Notebook: antibody Fv mutants against Pseudomonas acyl carrier protein

The target is acyl carrier protein from Pseudomonas, and the sequence used may be one domain of it.

Target sequence: MDKADISSRIKEIIANKVGVPEGDVSEKSRFIDDLGADSLDLVELMMAVEDEFETVITDDEAESIKTVGQAIDLIFTKAR

Parent sequence at the start, an antibody Fv with heavy chain H: and light chain L:, each numbered sequentially from its first residue: VH: QVQLQQSGAELVRPGTSVKVSCKASGYTSTGPQIQWIKQRPGQGLEWIGVINRVDGFSDYNANFKGKATLTADKSSSIVYMQLSSLTSDDSAVYFCARRSPEYGLALAYWGQGTTLTVSS VL: DVVMTQTPLSLPVSLGDQASISCSSSQSLLSSFRGNALHWYLQKPGQSPKLLIYKASNRVSGVPDRFSGSGSGTYFTLKISRVEAEDLGVYFCSQSLRQQATFGGGTKLEIK

The two are predicted to dock like this:
């Protein structure tokens, strides 16, 4: 699993949890402003990412993530 | 069934290095991270670090930077921990483990442990 | 680091007694995602730790109901209602609030 695989899997998770087509998700997409995520969506998204990668995301780390690219980079660092 | 099988006990001299292995088995496709934990005799448990067994990336407890090096064999499900510049303080049982999403990301799956004895 | 403090260090009991083990943390273990990120393990001599209780109060499948966990935030308790010989060993609490796990110092449950 390389960064491209991680990116694709995370984009799929995001699309499913937020309810948008996967093709509408880019690394520059902002969860709230661009994808319309609410606070419940963000919690469910972070839990799904933790489950998929068997890793721990802290509250501070989750709070700092505003874009899809930031989420990918966080998981890539933890998977890295 | 998830299993973590570790290499056997090691008896080594101070100042040398040792490499211990952990092989993950069972039907899992998405749980890449292997944790390493140290337990000195009669002492508590100390987290050493984590490695992604797929791409080899690792992260460490600051106390083990320079002591432990985690690596992964890309062609297998085996990860390694190398301990360098061994001293008597490194004598311990070393465990590999995995977190379980089913159990709230608790460390639910543990290897049998590898006993390291550093004898002068 | 999240410091875990466990008491008592040694807990001598007679079989059939109730046992109570406490664990405190240097910061709240209440996660926005998963609730209390506190887990309990039993390690028998020569064995690896085995998970008993996850998220403060949930028993792993197959763990007897005489084991119960409680608490929230910074203070947690593991109780064994009727100690059996198979319950003897060292108990550890651990946190999963952060990627780096930390563990309590252990409580040895042993026969008087």

Nothing here has been measured in a lab: the structures are computed, and each effect is called from how a structure prediction model rates the interface.

Think of L:S32D as a neutral mutation for predicted binding, about level with the parent sequence. L:S32 sits in CDR-L1, where its backbone and its side chain both hydrogen-bond to target D59. In the mutant the backbone bond remains, but the side chain of D32 now places a negative charge close to the negative charge of D59, while also packing against it. Neighbouring L:S31 picks up a hydrogen bond to D59, whereas H:T30 loses its packing on target E52 and H:F57 loses its packing on A79. The retained and new hydrogen bonds may offset the repulsion between like charges. The parent sequence stays as it was.

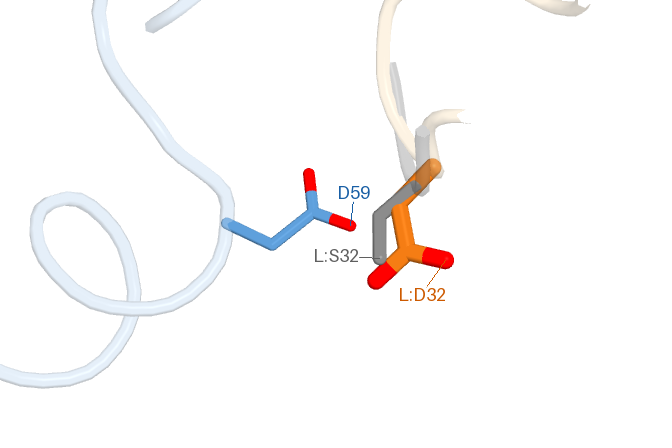
Close-up of L:S32D beside target D59, with the old side chain in gray, the new one in orange and the target residue in blue. In every panel, a dashed line is a polar contact in that particular model; only those that persist from model to model count as bonds in the text.

Against the parent sequence, the H:R98Q mutant loses heavily on predicted affinity. H:R98 is in CDR-H3 and forms a salt bridge with target E54. The model gives no trustworthy placement for Q98, so its new contacts can't be read. Q is polar but uncharged and cannot form that salt bridge, which is a likely reason for the large drop. The mutation is not carried forward.

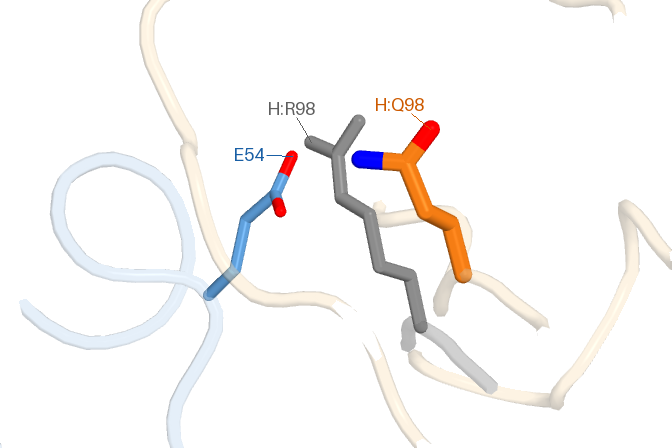
Close-up of H:R98Q near target E54.

L:F33L vs. the parent sequence: predicted to be stronger. L:F33, in CDR-L1, packs against target V43, M46, M47 and A62, a largely nonpolar patch. L33 keeps V43 and M46, gives up M47 and A62, and gains I57. On the heavy chain, H:D55 now packs on target M1. Both side chains are nonpolar, so the gain probably reflects a better fit of the smaller one rather than a change in chemistry. The mutant becomes the new parent sequence, with L33 in the light chain.

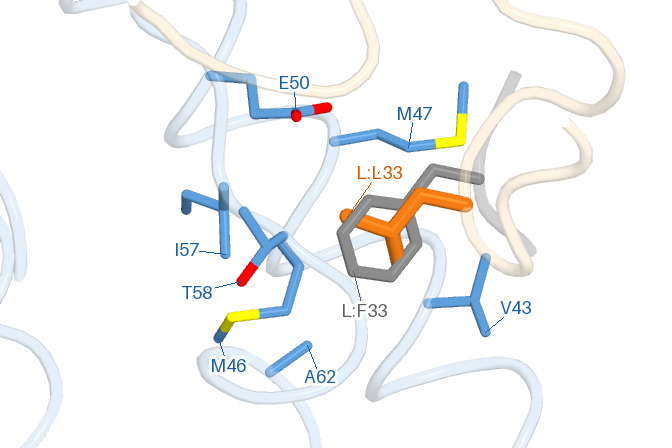
Close-up of L:F33L with target residues V43, M46, M47, E50, I57, T58 and A62.

For the H:D55N mutant, the predicted strength of binding shrinks. H:D55 is in CDR-H2, packing on target M1. N55 instead hydrogen-bonds through its side chain to the backbone of M1. Around it, H:F57 swaps target K78 for F76, and H:L105 adds packing on E54. Counted this way the interface looks no poorer, so the contacts do not explain the result. D and N are nearly the same size, which leaves the lost negative charge as the likeliest difference. The parent sequence keeps D55.

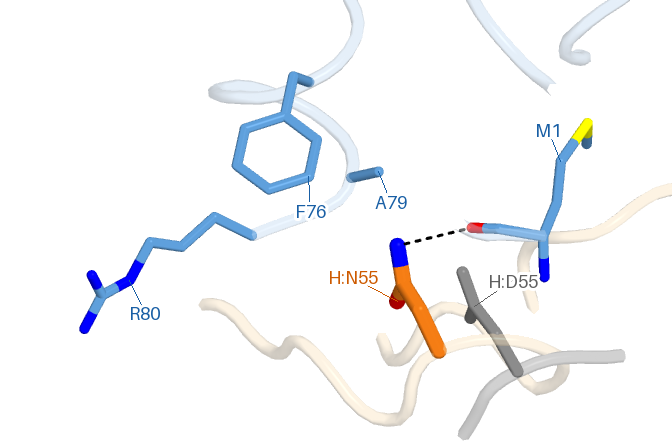
Close-up of H:D55N with target residues M1, F76, A79 and R80.

The double mutant H:R99Y with L:S96R has much lower predicted affinity than the parent sequence. H:R99 lies in CDR-H3 and packs on target V56; L:S96 lies in CDR-L3 and makes only marginal contact with the same residue. Neither Y99 nor R96 is placed with confidence, so there are no new contacts to compare. With two mutations made together, this mutant cannot say which one does the damage. Both are dropped.

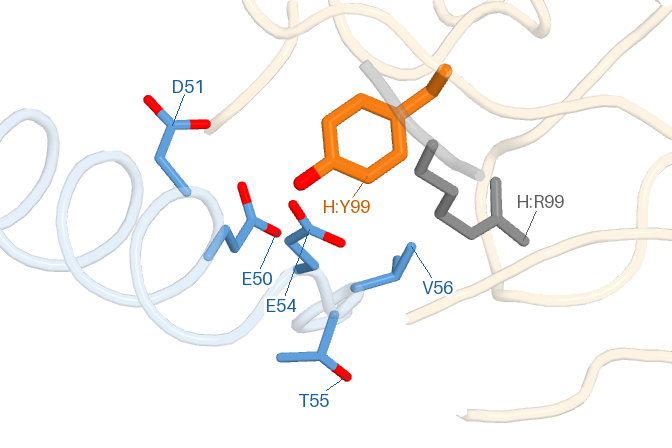
Close-up of H:R99Y with target residues E50, D51, E54, T55 and V56.

In the L:S32Y plus L:S96F mutant, predicted recognition of the target is far poorer. In the parent sequence L:S32 holds D59 through backbone and side-chain hydrogen bonds, and L:S96 only grazes V56. The positions of Y32 and F96 are both too uncertain to interpret. Both replacements are much bulkier than serine, so crowding is a possible cause, but the blame can't be divided between them. The parent sequence is unchanged.

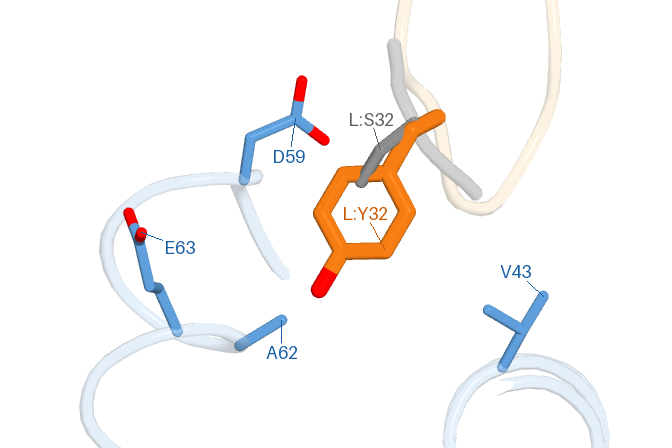
Close-up of L:S32Y with target residues V43, D59, A62 and E63.

Think of L:L33E as a severe downgrade to predicted binding. L:L33 is the leucine already carried in the parent sequence, packing on target V43, M46 and I57. E33 has no reliable modelled position. All three target residues are nonpolar, and a negatively charged side chain is a poor match for them, which probably accounts for much of the loss. L33 is kept.

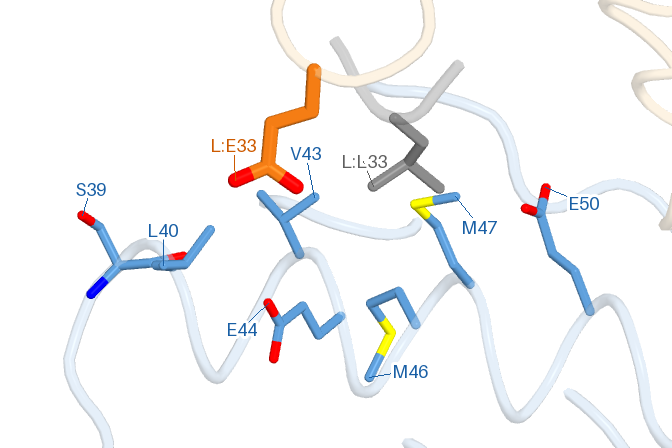
Close-up of L:L33E, laid onto the earlier design's pose, with target residues S39, L40, V43, E44, M46, M47 and E50.

Against the parent sequence, the H:R99N mutant loses on predicted affinity by a wide margin. This time position 99 of the heavy chain changes alone. R99 packs on target V56, and the model cannot settle where N99 goes. The result shows that replacing R99 can be costly without any help from L:S96. N, like the Y tried earlier, lacks arginine's positive charge, and that may matter beside the acidic residues E50, D51 and E54, although the listed contact is only packing on V56. R99 stays in the parent sequence.

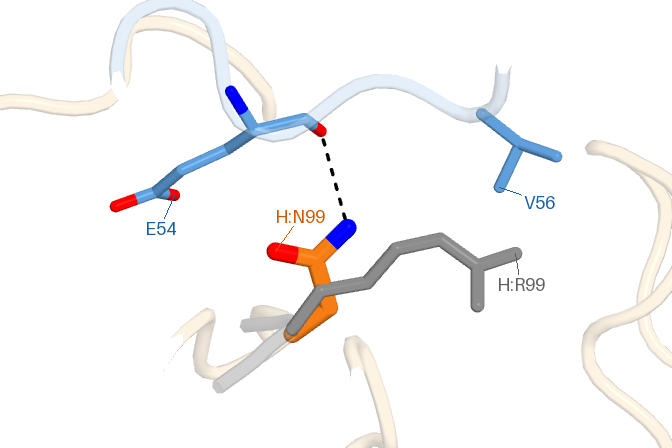
Close-up of H:R99N with target residues E54 and V56.

L:L97P vs. the parent sequence: weaker, by prediction. L:L97 is in CDR-L3 and has only slight contact with target V56 and T58, and P97 has the same slight contact. The visible losses are on the heavy chain, where H:D55 no longer packs on M1 and H:F57 no longer packs on A79. Nothing at position 97 itself explains the drop. Proline does restrict the backbone, so a disturbed loop is possible, but the contacts don't show one. The mutation is not kept.

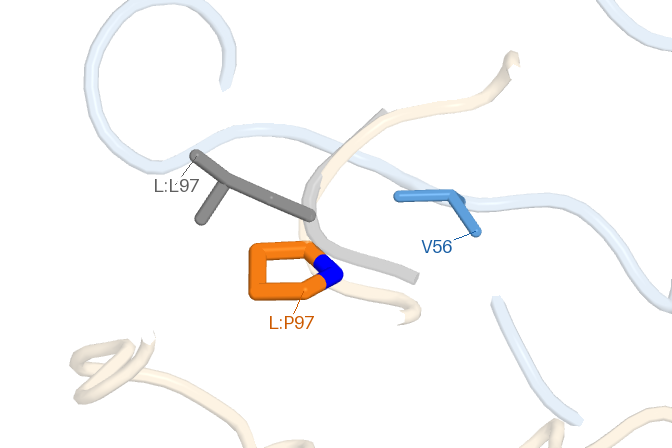
Close-up of L:L97P near target V56.

For the L:S32G mutant, the predicted strength of binding persists, at about the parent level. G32 has no side chain to replace the serine's hydrogen bond to target D59, yet the backbone hydrogen bond to D59 remains. H:D55 also loses its packing on M1, and H:F57 its packing on K78. The serine side chain's bond therefore seems to contribute little, which also fits the result for S32D. The parent sequence keeps S32.

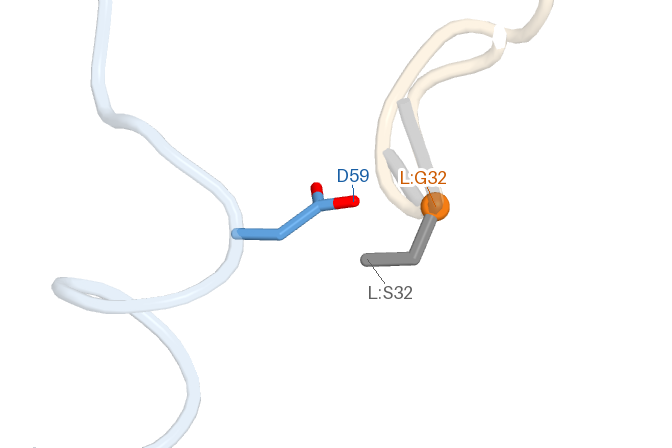
Close-up of L:S32G near target D59.

The L:S32L mutant has higher predicted affinity than the parent sequence. As with D32 and G32, the backbone hydrogen bond to target D59 survives. L32 gives up the serine side chain's hydrogen bond but packs on D59 and E63, and neighbouring L:L33 adds packing on E50. The larger nonpolar side chain probably helps by covering more of the target surface, even though the residues it lies against are acidic. L32 joins L33 in the new parent sequence.

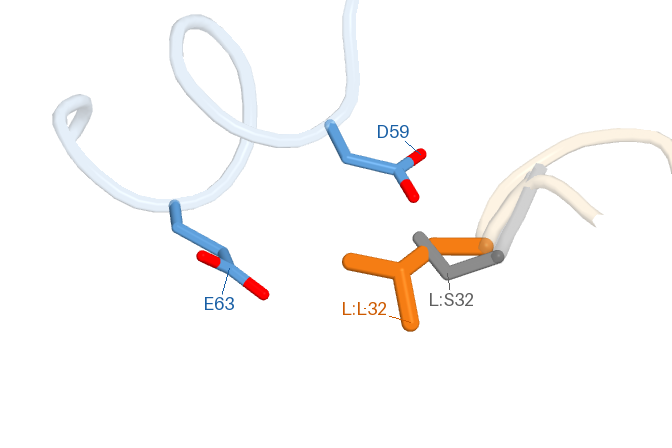
Close-up of L:S32L with target residues D59 and E63.

In the L:Q99W mutant, predicted recognition of the target is much poorer. L:Q99 is in CDR-L3, and its side chain hydrogen-bonds to the backbone of target V56. W99 cannot be positioned with any confidence. It is far bulkier than Q and lacks the amide group, so both crowding and the loss of that bond are plausible. Q99 remains.

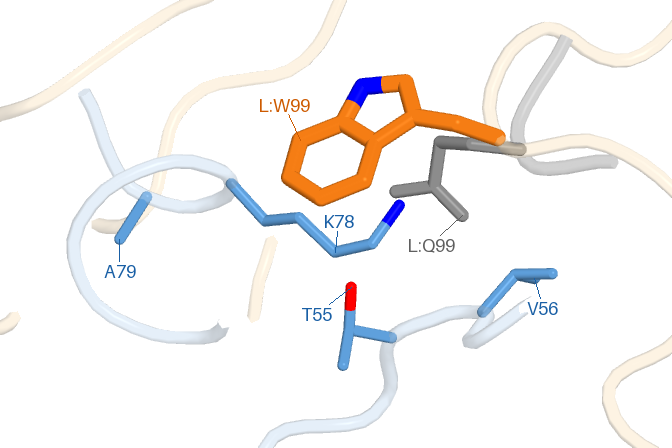
Close-up of L:Q99W with target residues T55, V56, K78 and A79.

Think of H:Q33R together with L:R98Y as an upgrade to predicted binding. H:Q33, in CDR-H1, has a side-chain hydrogen bond to the backbone of target K78. R33 keeps that bond, adds another to the backbone of R80, and both packs on and hydrogen-bonds to T55. In CDR-L3, L:R98 only brushes V56 and T58, while Y98 packs on T58. H:N52 also gains packing on R80. The longer R33 and the aromatic Y98 each bring new contacts, but the gain belongs to the pair, since neither is tested alone. Both enter the new parent sequence.

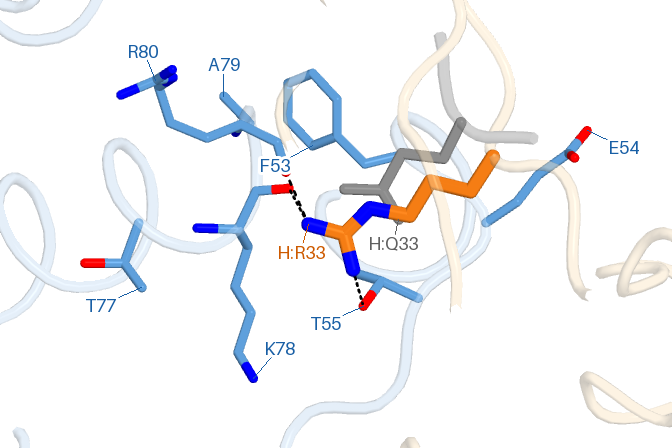
Close-up of H:Q33R with target residues F53, E54, T55, T77, K78, A79 and R80.

Against the parent sequence, the L:L33I mutant ties on predicted affinity. I33 still packs on target M46, E50 and I57, trading V43 for M47. H:N52 gains a side-chain hydrogen bond to the backbone of R80, while L:R34 loses its own to the backbone of M47. L and I are both nonpolar and alike in size, so a near-equal result is unsurprising. The parent sequence keeps L33.

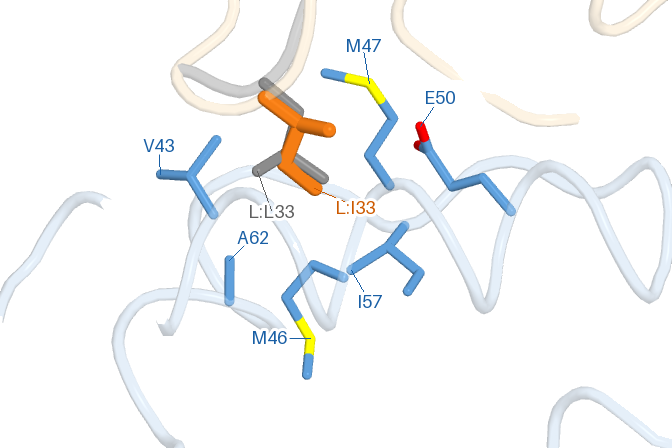
Close-up of L:L33I with target residues V43, M46, M47, E50, I57 and A62.

H:T30I with H:D55N vs. the parent sequence: weaker, by prediction. H:T30 makes only faint contact with target E52, and I30 makes no lasting contact. In this parent H:D55 packs on R80 and forms a salt bridge with it; N55 merely skims A79 and R80. N is uncharged and cannot keep the salt bridge, a likely part of the loss and in line with D55N alone, which was also predicted to be worse. The share due to T30I stays unknown. Neither mutation is kept.

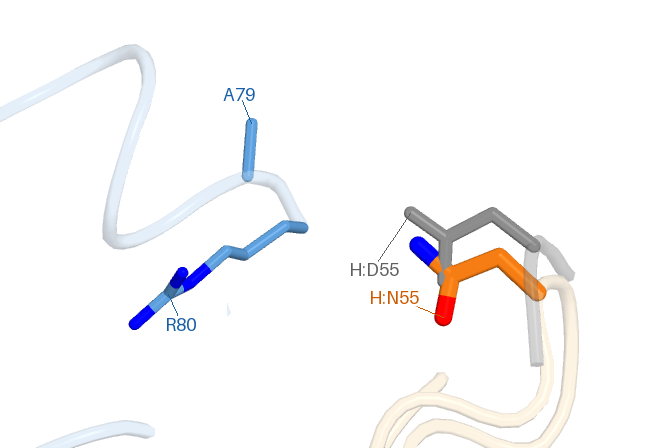
Close-up of H:D55N with target residues A79 and R80.

For the H:R33I plus H:R98L mutant, the predicted strength of binding shrinks sharply. R33 bonds to T55 and to the backbone of K78 and R80, whereas I33 only lightly touches F53, E54 and T55. R98 has its salt bridge with E54, and L98 settles on nothing in the target. H:Y27 and H:S29 gain hydrogen bonds to E54, and H:T30 gains one to target R9, but H:N52 loses R80 and L:L32 loses E63. Two nonpolar side chains replace two charged ones, so the lost polar contacts probably outweigh the new ones. The pair does not show how much each mutation costs. The parent sequence stands.

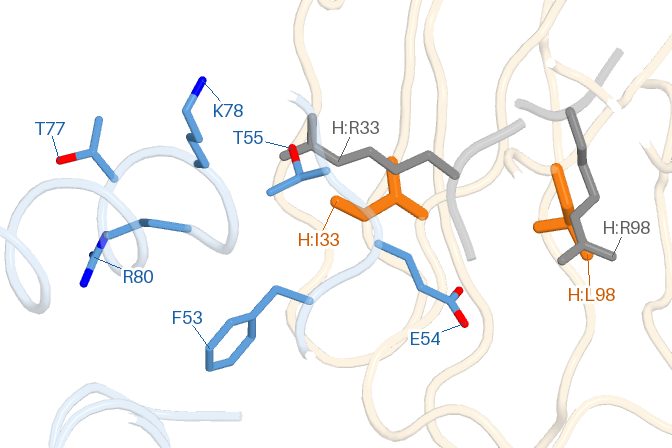
Close-up of H:R33I and H:R98L with target residues F53, E54, T55, T77, K78 and R80.

The best design overall is the parent sequence carrying L:F33L, L:S32L, H:Q33R and L:R98Y, predicted to bind far better than the start: VH: QVQLQQSGAELVRPGTSVKVSCKASGYTSTGPRIQWIKQRPGQGLEWIGVINRVDGFSDYNANFKGKATLTADKSSSIVYMQLSSLTSDDSAVYFCARRSPEYGLALAYWGQGTTLTVSS VL: DVVMTQTPLSLPVSLGDQASISCSSSQSLLSLLRGNALHWYLQKPGQSPKLLIYKASNRVSGVPDRFSGSGSGTYFTLKISRVEAEDLGVYFCSQSLYQQATFGGGTKLEIK

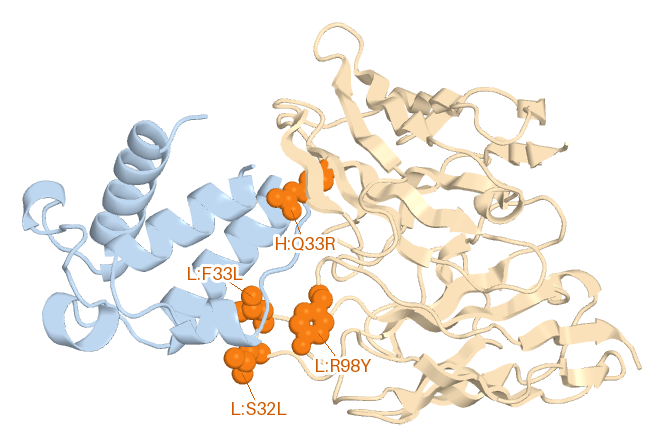
The whole final complex, with the target in pale blue, the binder in pale orange and the side chains that differ from the start as orange spheres.

What the predictions favor for this target is a mix of matched charges and a compact nonpolar contact. In CDR-H3, H:98 should stay R to face E54: Q alone is far worse, and L fares badly too, though in a pair. H:99 also favors R over N, with Y unresolved because it came with a second mutation. H:55 favors a negative charge, which can pair with R80. At L:33, a medium-sized nonpolar side chain suits V43, M46 and I57: L beats F, I matches L, and E is to be avoided. At L:32, the backbone bond to D59 persists with S, D, G or L, and L does best; Y is untested alone. H:33 as R and L:98 as Y are favored as a pair. L:99 should remain Q for V56, without the bulk of W, and P is best kept out of L:97. L:R34, which forms salt bridges with E50 and D51 in the final model, was never varied, so its importance is only suggested by its contacts.